Engineer: What chemical problem does this site pose? The target is the small ribosomal subunit protein uS15c from Zygnematales, a chloroplast ribosomal protein, and the binder is a nanobody.

Analyst: It is a mixed surface. Part is helix, with greasy side chains lying among polar and charged ones. Part is a loop near the end of the chain, offering a backbone to pair with, a hydrophobic residue and an acidic one. A binder has to cover the greasy parts without leaving the polar groups unsatisfied.

Engineer: Here are the sequences, each numbered sequentially from its first residue, not by an antibody scheme.

Target, uS15c: MIQYCLLAKHSLFFEKQGSIEAQIASLTHRVIKLSLHLKNQKKDYASQRGLRKILGKRKRLLIYLLNTNPIQYEYLIKQLGIRGPKIESV

Starting nanobody: QVQLQESGGGLVQAGGSLRLSCAVSGSTLILKNIDWYRQAPGKQRELVASLTRGGTANYADSVKGRFTITRDNAKNTVYLQMNSLKPEDTAVYYCHALYRSPGDPTRLFRYWGQGTQVTVSS

This is the structural model for those sequences.
């Protein structure tokens, strides 16, 4: 309940301040809902495909934000409680 | 192979200025986002300034208006001009490069420099 309310607030705020942040917040909300659904419906292959597509779209948006505004990227992932895409150290 | 070498750190009085340099060798600077991080004793490393491949600069709120990041592609060097320095700016400053793999743009690579100490006395 509290986590859902916080995500909904973040999604509304980001939609007013910038479209990419709002899209990432919305996709994160959908990831949470689909992940909970699939915990108890493990053979729902359509939802598994949907989750994979949403994760892929969120990853691409996160990479775009990281490359265009790393300052805002770090703020967003902290606020949403997510890990960003893997970055390989050389 | 890729190396980042910081220079320009030192001791400076509050209100003073320093310019840090990050020389890049072993690969092309043009293909990388270049950032400056800093780490004060006992704190986590934090991003203070970023410069995208396309030339867009962004700054942490704590340094906005005082720090300026620029690049000189001919010299393969990125600069951090730090003005109006405060004791809280005391830290080791690290140059950092981030780029996407040419073969797979979802693969990200990073490189760190060795760091340069900046000490701001009151």
């Amino acid at each position: 309940m509290i986590q859902y309310c916080l995500l909904a607030k973040h999604s509304l705020f980001f939609e007013k301040q910038g479209s990419i942040e709002a899209q990432i917040a919305s996709l994160t909300h959908r990831v949470i809902k689909l992940s909970l659904h699939l915990k108890n419906q493990k053979k729902d292959y359509a939802s598994q495909r949907g989750l994979r597509k949403i994760l892929g779209k969120r990853k691409r948006l996160l990479i775009y934000l990281l490359n265009t505004n790393p300052i805002q990227y770090e703020y967003l992932i902290k606020q949403l409680g997510i890990r960003g895409p893997k970055i390989e150290s050389v | 192979q890729v190396q980042l070498q910081e220079s320009g750190g030192g001791l400076v009085q509050a209100g003073g200025s320093l310019r840090l340099s990050c020389a890049v060798s072993g690969s092309t600077l043009i293909l990388k986002n270049i950032d400056w991080y800093r780490q004060a004793p006992g704190k986590q490393r934090e991003l203070v300034a970023s410069l995208t491949r396309g030339g867009t600069a962004n700054y942490a709120d704590s340094v906005k208006g005082r720090f300026t990041i620029t690049r000189d592609n001919a010299k393969n060097t990125v600069y951090l001009q730090m003005n109006s320095l405060k004791p809280e700016d005391t830290a080791v400053y690290y140059c950092h490069a981030l780029y996407r793999s040419p073969g797979d743009p979802t693969r990200l690579f990073r490189y760190w420099g060795q760091g340069t100490q900046v000490t701001v006395s009151s």

Analyst: Every structure and every verdict on binding that follows is a computed prediction, not a measurement. In the starting model, the binder's CDR3 does most of the work. Arg107 forms a salt bridge with the target's Glu88, Leu108 packs on Ile63, Pro85 and Ile87, and Phe109 and Tyr111 cover Val90. From CDR1, Asn33 hydrogen-bonds to the target's Asn67. From CDR2, Thr52 packs on Thr68. Framework Leu47 packs on Pro70, Ile71 and Glu74.

Engineer: Trial 1 changes two CDR3 neighbours, p.Arg107Asn and p.Leu108Gln. Will they let the binder engage the target more strongly?

Analyst: Yes, more strongly, by prediction, so this pair becomes the incumbent. Arg107 gives up its salt bridge with the target's Glu88, and Asn107 has no steady contact. Leu108 loses its packing and its backbone pairing with Glu88, while Gln108 hydrogen-bonds to Asn67. Nearby, the binder's Lys32 and Asn33 now pack on Asn67, and Thr106 on Arg60. A polar side chain at 108 probably suits the polar Asn67, but the two mutations can't be credited separately.

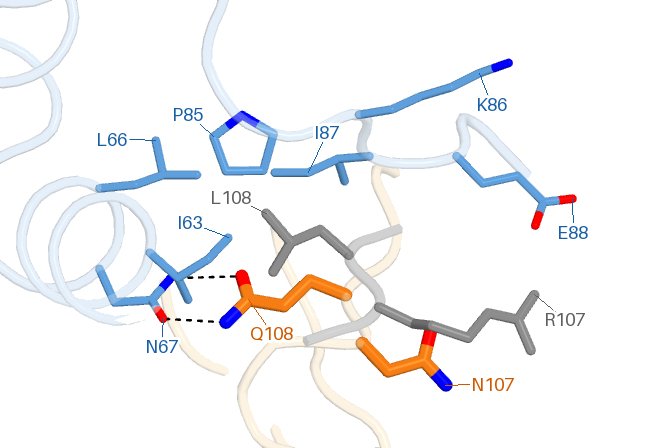
Close-up of p.Arg107Asn and p.Leu108Gln (old side chains gray, new ones orange, target residues blue), with the target's Ile63, Leu66, Asn67, Ile87 and Glu88 among those drawn. Each close-up shows one of several predicted models, with close polar atoms joined by dashes; the text counts only contacts that most of the models share.

Engineer: Trial 2 makes one mutation in CDR1, p.Lys32Met. How does it affect the binder compared with the incumbent?

Analyst: It probably underperforms the incumbent, and by a wide margin, so it is dropped. Lys32 packs on the target's Asn67. With Met32 the model no longer settles on a trustworthy placement, so no new contacts can be read. One possible reason is that methionine lacks lysine's charge and offers a polar neighbour less.

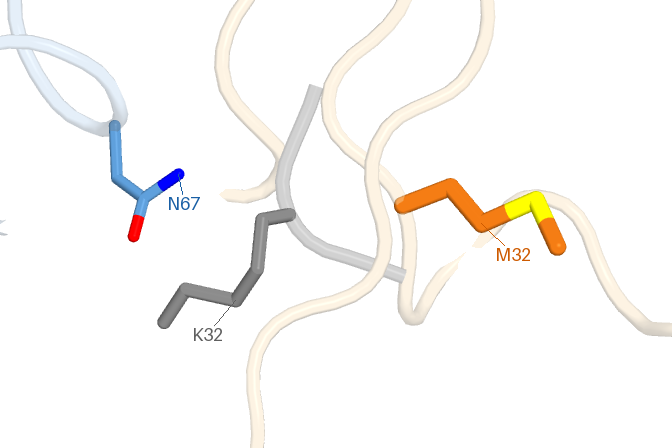
Close-up of p.Lys32Met, laid onto the earlier design's pose, with the target's Asn67 drawn.

Engineer: Trial 3 pairs p.Tyr59Asn, at the edge of CDR2, with p.Phe109Gln in CDR3. How would you characterise the impact on the bound state?

Analyst: The bound state is predicted to be strongly destabilised, and the incumbent stays. Tyr59 only grazes the target's Ile71, whereas Phe109 packs on Val90. The variant has no reliable pose to compare. Polar glutamine is probably a poorer partner than phenylalanine for hydrophobic Val90, though the loss of Tyr59 may contribute.

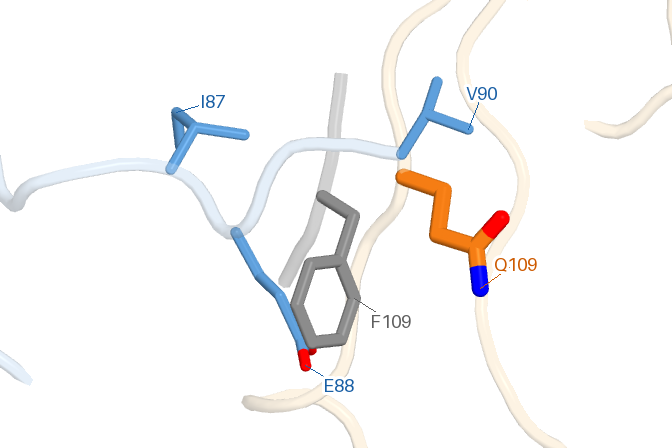
Close-up of p.Phe109Gln, with the target's Ile87, Glu88 and Val90 drawn.

Engineer: Trial 4 brings in two isoleucines, p.Thr52Ile in CDR2 and p.Pro105Ile in CDR3. Where does the variant stand relative to the incumbent in terms of binding the target?

Analyst: Far behind the incumbent, the model predicts, so neither mutation is kept. Thr52 packs on the target's Thr68, and Pro105 merely brushes Ile63. The variant's placement is too uncertain to show what replaces them. Isoleucine can't hydrogen-bond through its side chain, which may count against it beside Thr68, but the pair doesn't show which change does the damage.

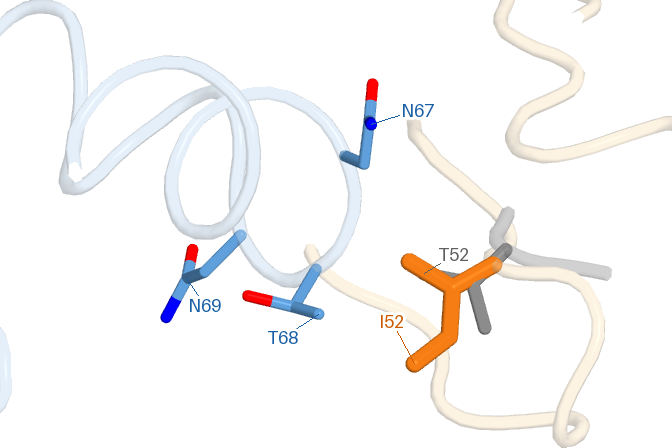
Close-up of p.Thr52Ile, with the target's Asn67, Thr68 and Asn69 drawn.

Engineer: Trial 5 combines p.Arg100Gln and p.Tyr111Lys, both in CDR3. Will they let the binder engage the target more strongly?

Analyst: Yes, more strongly, as predicted, and both are carried forward. Position 100 has no steady target contact before or after. At 111, lysine keeps the tyrosine's packing on the target's Val90, plausibly through the carbon chain below its charge. Elsewhere, the binder's Val2 gains packing on Val90, Gln108 on Ile87 and Phe109 on Glu88, while Asn33 loses its hydrogen bond to Asn67. The trial doesn't separate the two mutations.

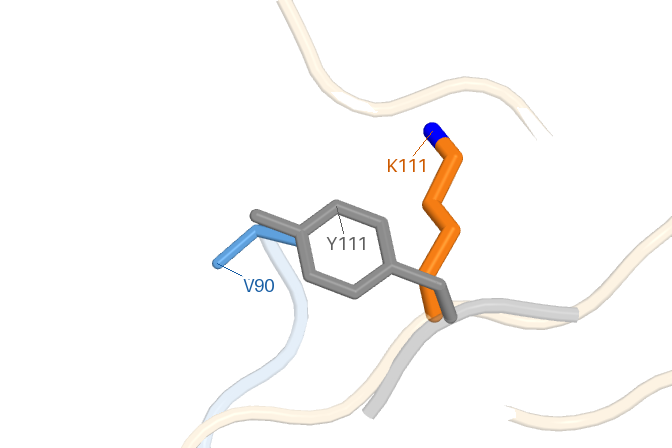
Close-up of p.Tyr111Lys, with the target's Val90 drawn.

Engineer: Trial 6 returns to CDR2 with a single mutation, p.Thr52Asn. How does it affect the binder compared with the incumbent?

Analyst: It probably outperforms the incumbent and takes its place. Thr52 packs on the target's Thr68. Asn52 keeps that packing and adds a hydrogen bond from its side chain to Thr68's backbone. The binder's Asn33 also regains its hydrogen bond to Asn67 while losing one to the backbone of Leu66. Since this mutation is alone, the predicted gain belongs to it, and the new hydrogen bond is the likeliest reason.

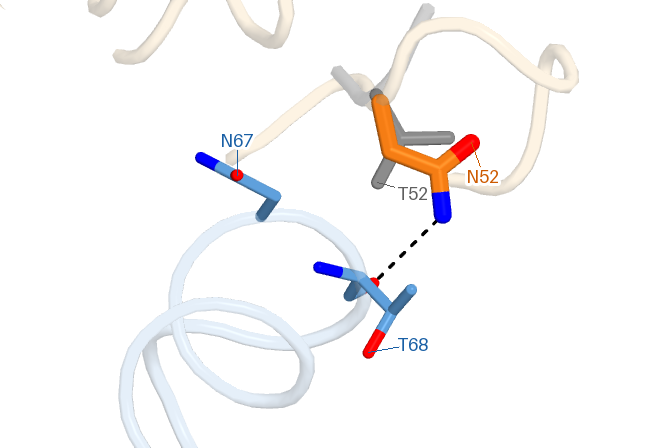
Close-up of p.Thr52Asn, with the target's Asn67 and Thr68 drawn.

Engineer: Trial 7 makes two CDR1 changes, p.Leu29Gly and p.Lys32Met. How would you characterise their impact on the bound state?

Analyst: The bound state is predicted to be essentially unaltered, so the incumbent stands. Leu29 only skims the target's Val90, and Gly29 has no steady contact. Met32 packs on Asn67 just as Lys32 does. The binder's Asn33 gains a hydrogen bond to the backbone of Leu66, while Val2 loses its packing on Val90, and these shifts may offset each other. Met32 is evidently tolerable in this company, unlike in trial 2, where the rest of the binder was different.

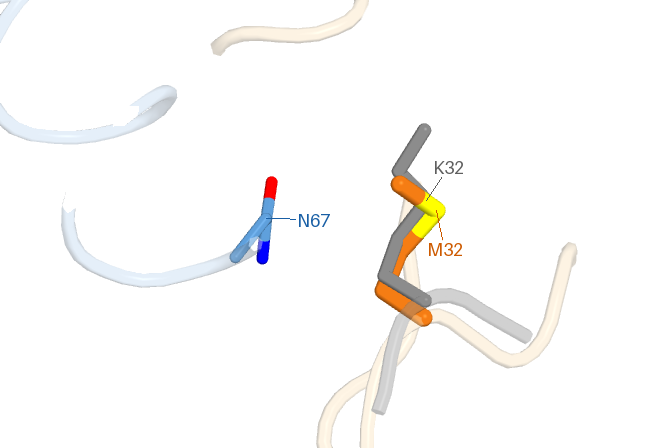
Close-up of p.Lys32Met, with the target's Asn67 drawn.

Engineer: Trial 8 puts p.Lys32Met together with p.Gly54Ser in CDR2. Where does this variant stand relative to the incumbent?

Analyst: Far behind the incumbent, according to the prediction, and it is set aside. Lys32 packs on the target's Asn67, but Gly54 has no steady contact to lose. The variant again lacks a dependable pose. The contacts don't explain the drop. Serine at 54 may be harmful, or Met32 may need Gly29 beside it.

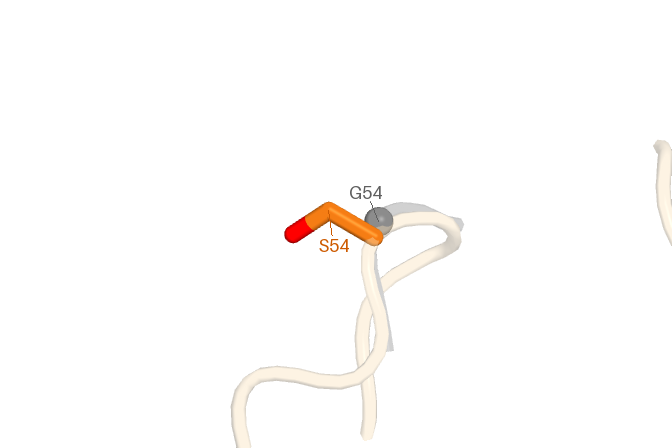
Close-up of p.Gly54Ser, laid onto the earlier design's pose, with no target residue close enough to be drawn.

Engineer: Trial 9 changes two hydrophobic CDR3 residues, p.Leu98Tyr and p.Phe109Leu. Will they let the binder engage the target more strongly?

Analyst: No, less strongly, the model expects, though the drop is not among the severe ones. The incumbent remains. Tyr98 keeps leucine's packing on the target's Leu66 and Ile87, and Leu109 keeps Val90 and adds Glu88. Gln108 pairs with Glu88 through the backbone but leaves Ile63. Val2 loses Val90, and Asn33 loses its hydrogen bond to Asn67. With gains and losses so mixed, the contacts don't settle the cause.

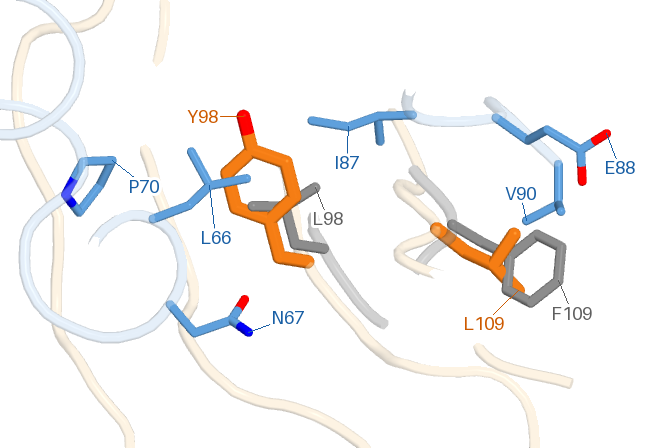
Close-up of p.Leu98Tyr and p.Phe109Leu, with the target's Leu66, Asn67, Ile87, Glu88 and Val90 among those drawn.

Engineer: Trial 10 joins p.Tyr59Val in CDR2 to p.Arg110Leu in CDR3. How does the pair affect the binder compared with the incumbent?

Analyst: It probably underperforms the incumbent badly, so it goes no further. Tyr59 has only its slight touch on the target's Ile71. Arg110 packs on Ile87, and its backbone pairs with the backbones of Glu88 and Val90. The variant yields no pose worth reading. Losing a positive charge near acidic Glu88 may hurt, but Val59 could share the blame.

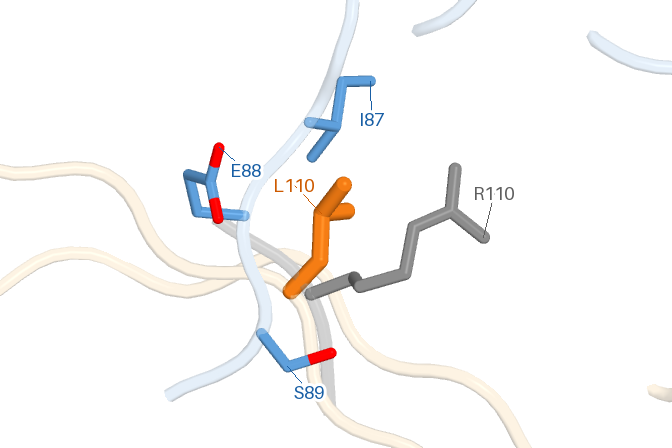
Close-up of p.Arg110Leu, laid onto the earlier design's pose, with the target's Ile87, Glu88 and Ser89 drawn.

Engineer: Trial 11 tries p.Tyr59Leu with p.Leu98Arg. How would you characterise the impact on the bound state?

Analyst: The bound state is predicted to be about as stable as before, and the incumbent is kept. Leu59 touches the target's Ile71 as lightly as tyrosine does. Leu98 packs on Leu66 and Ile87. Arg98 stays on Leu66, leaves Ile87, and both packs on and hydrogen-bonds to Asn67, with another hydrogen bond to Leu66's backbone. The binder's Asn58 gains hydrogen bonds to Thr68's backbone and to Asn69, but Asn33 loses Asn67 altogether. New polar contacts may be paying for the lost ones.

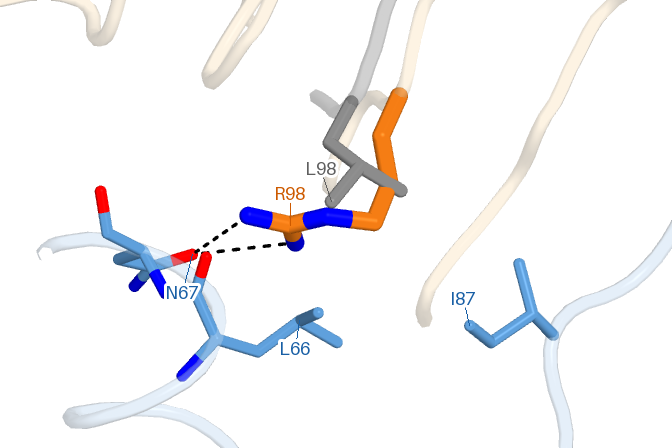
Close-up of p.Leu98Arg, with the target's Leu66, Asn67 and Ile87 drawn.

Engineer: Trial 12 changes p.Asn58Phe in CDR2 and p.Phe109Ser in CDR3. Where does the variant stand relative to the incumbent?

Analyst: Well behind the incumbent, by prediction, so both mutations are discarded. Asn58 packs on the target's Asn69, and Phe109 on Val90. No credible pose emerges for the variant. Serine is small and polar, so it probably covers Val90 poorly, while bulky Phe58 is a second suspect that this trial can't clear.

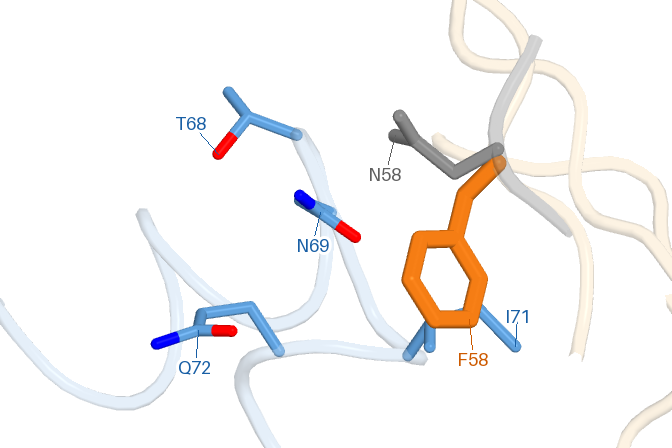
Close-up of p.Asn58Phe, laid onto the earlier design's pose, with the target's Thr68, Asn69, Ile71 and Gln72 drawn.

Engineer: Trial 13 makes two CDR3 changes, p.Thr106Ile and p.Arg110Gln. Will they let the binder engage the target more strongly?

Analyst: No, much less strongly, the prediction says, and the incumbent holds. Thr106 packs on the target's Arg60 and Ile63, but Ile106 has no steady contact. Gln110 keeps the packing on Ile87 and the backbone pairing with Glu88 and Val90, and even adds contacts to Ser89. What it lacks is arginine's positive charge, which may matter near Glu88. The loss at 106 is an equally open explanation.

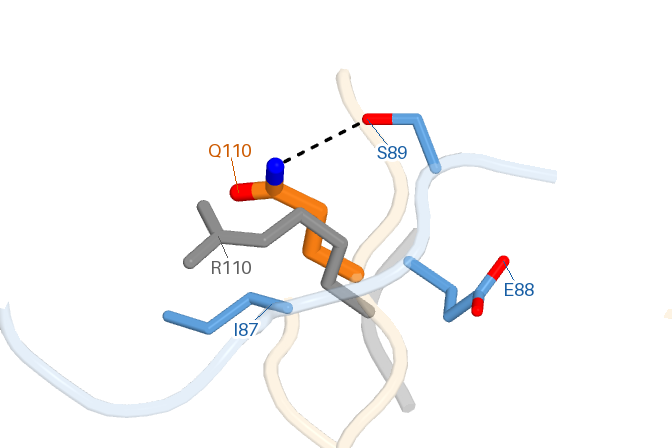
Close-up of p.Arg110Gln, with the target's Ile87, Glu88 and Ser89 drawn.

Engineer: Trial 14 goes back to CDR1 with p.Leu29Phe and p.Asn33Lys. How do they affect the binder compared with the incumbent?

Analyst: The variant probably underperforms the incumbent by a large margin and is rejected. Leu29 just grazes the target's Val90, while Asn33 packs on and hydrogen-bonds to Asn67. The model can't place the variant with confidence. Lysine is longer than asparagine and charged, so it may not fit where Asn33 sits, though Phe29 isn't ruled out as a cause.

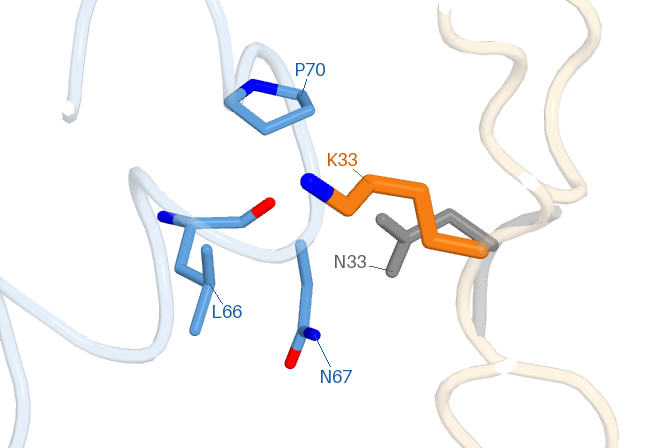
Close-up of p.Asn33Lys, laid onto the earlier design's pose, with the target's Leu66, Asn67 and Pro70 drawn.

Engineer: Trial 15 is a single CDR3 mutation, p.Arg110Lys. How would you characterise its impact on the bound state?

Analyst: The bound state is predicted to be practically unaltered, so there is no reason to replace the incumbent. Lys110 reproduces arginine's contacts, packing on the target's Ile87 and pairing through the backbone with Glu88 and Val90. Both side chains are positively charged, which probably explains why they are interchangeable here.

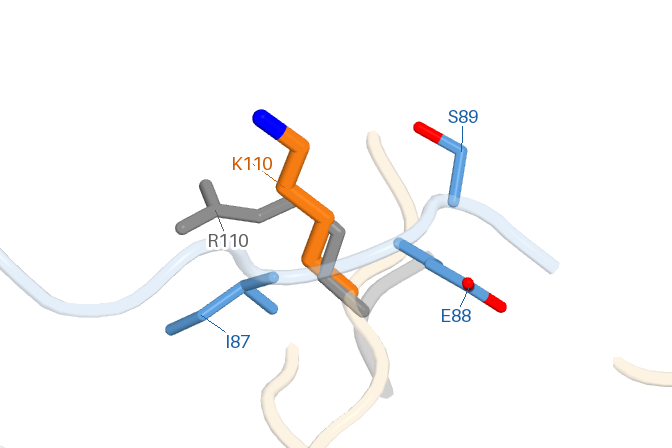
Close-up of p.Arg110Lys, with the target's Ile87, Glu88 and Ser89 drawn.

Engineer: Trial 16 couples p.Asp35Tyr in CDR1 with p.Tyr59Val in CDR2. Where does this variant stand relative to the incumbent?

Analyst: Far behind the incumbent, as modelled, and it is not carried forward. Asp35 barely reaches the target's Pro70, and Tyr59 barely reaches Ile71. The variant has no firm pose. Such faint contacts don't account for so large a fall. Tyrosine is much bulkier than aspartate and might disturb its surroundings, but that is only a guess.

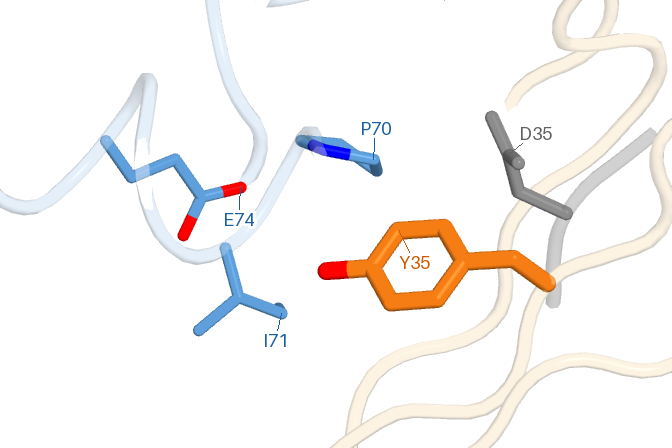
Close-up of p.Asp35Tyr, with the target's Pro70, Ile71 and Glu74 drawn.

Engineer: Trial 17 changes adjacent CDR3 residues, p.Pro105Thr and p.Thr106Asp. Will they let the binder engage the target more strongly?

Analyst: No, about as strongly, by prediction, and the incumbent is unchanged. Thr105 grazes the target's Ile63 as proline does. Asp106 gives up Ile63 but still packs on Arg60, and its backbone hydrogen-bonds to Lys59. The binder's Asn33 trades its hydrogen bond to Asn67 for packing on Pro70, and Leu98 loses Ile87. Aspartate's negative charge probably suits positively charged Arg60, which may offset the losses.

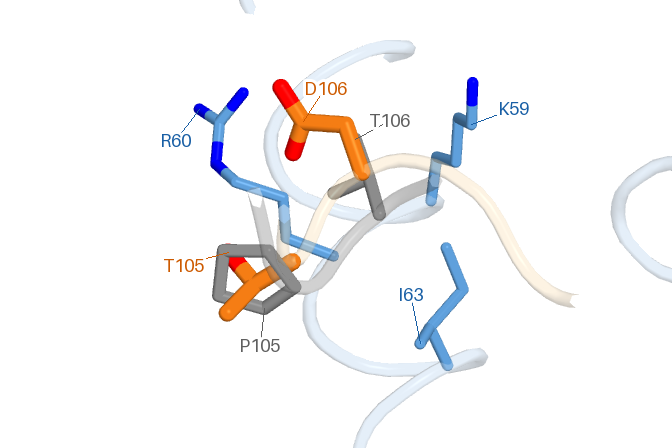
Close-up of p.Pro105Thr and p.Thr106Asp, with the target's Lys59, Arg60 and Ile63 drawn.

Engineer: Which design is the overall best, then?

Analyst: The one from trial 6. It carries p.Thr52Asn, p.Arg100Gln, p.Arg107Asn, p.Leu108Gln and p.Tyr111Lys, and is predicted to be far better than the start. Confidence in its modelled interface is only moderate.

Final nanobody: QVQLQESGGGLVQAGGSLRLSCAVSGSTLILKNIDWYRQAPGKQRELVASLNRGGTANYADSVKGRFTITRDNAKNTVYLQMNSLKPEDTAVYYCHALYQSPGDPTNQFRKWGQGTQVTVSS

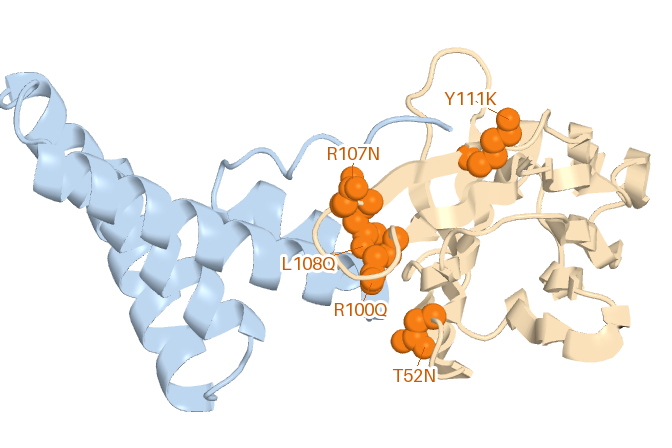
The whole final complex, target in pale blue and binder in pale orange, with the side chains that differ from the start as orange spheres.

Engineer: What does this target want from a binder?

Analyst: The predictions favor small polar side chains facing the target's Asn67 and Thr68. Asparagine at 52 is the clearest case, because it was tested alone. Asn33 and Gln108 also hydrogen-bond to Asn67, though glutamine's benefit at 108 was only seen together with Asn107. Isoleucine at 52 and lysine at 33 look like changes to avoid, with the caveat that each had a partner.

Around the target's Val90, the predictions favor keeping phenylalanine at 109. Glutamine, serine and leucine there all came with worse predictions, leucine's the mildest, and always alongside another mutation. Lysine at 111 also covers Val90.

At 110, keep a positive charge. Lysine matches arginine, while leucine and glutamine appeared only in variants that fell far behind. Position 98, over Leu66 and Ile87, is more flexible: arginine held level in its pair, whereas tyrosine's pair lost ground. At 106, beside Arg60, aspartate was tolerated in its pair, but isoleucine lost its contacts in a failing one.

Be wary of position 32, where methionine failed alone, failed with Ser54 and held level with Gly29. Tyr59 also deserves caution: asparagine and valine appeared only in failing pairs, yet leucine was tolerated beside Arg98. Leu47 and Ser50 pack on Pro70 and were never varied, so their contacts are a reason to keep them, not proof that they matter.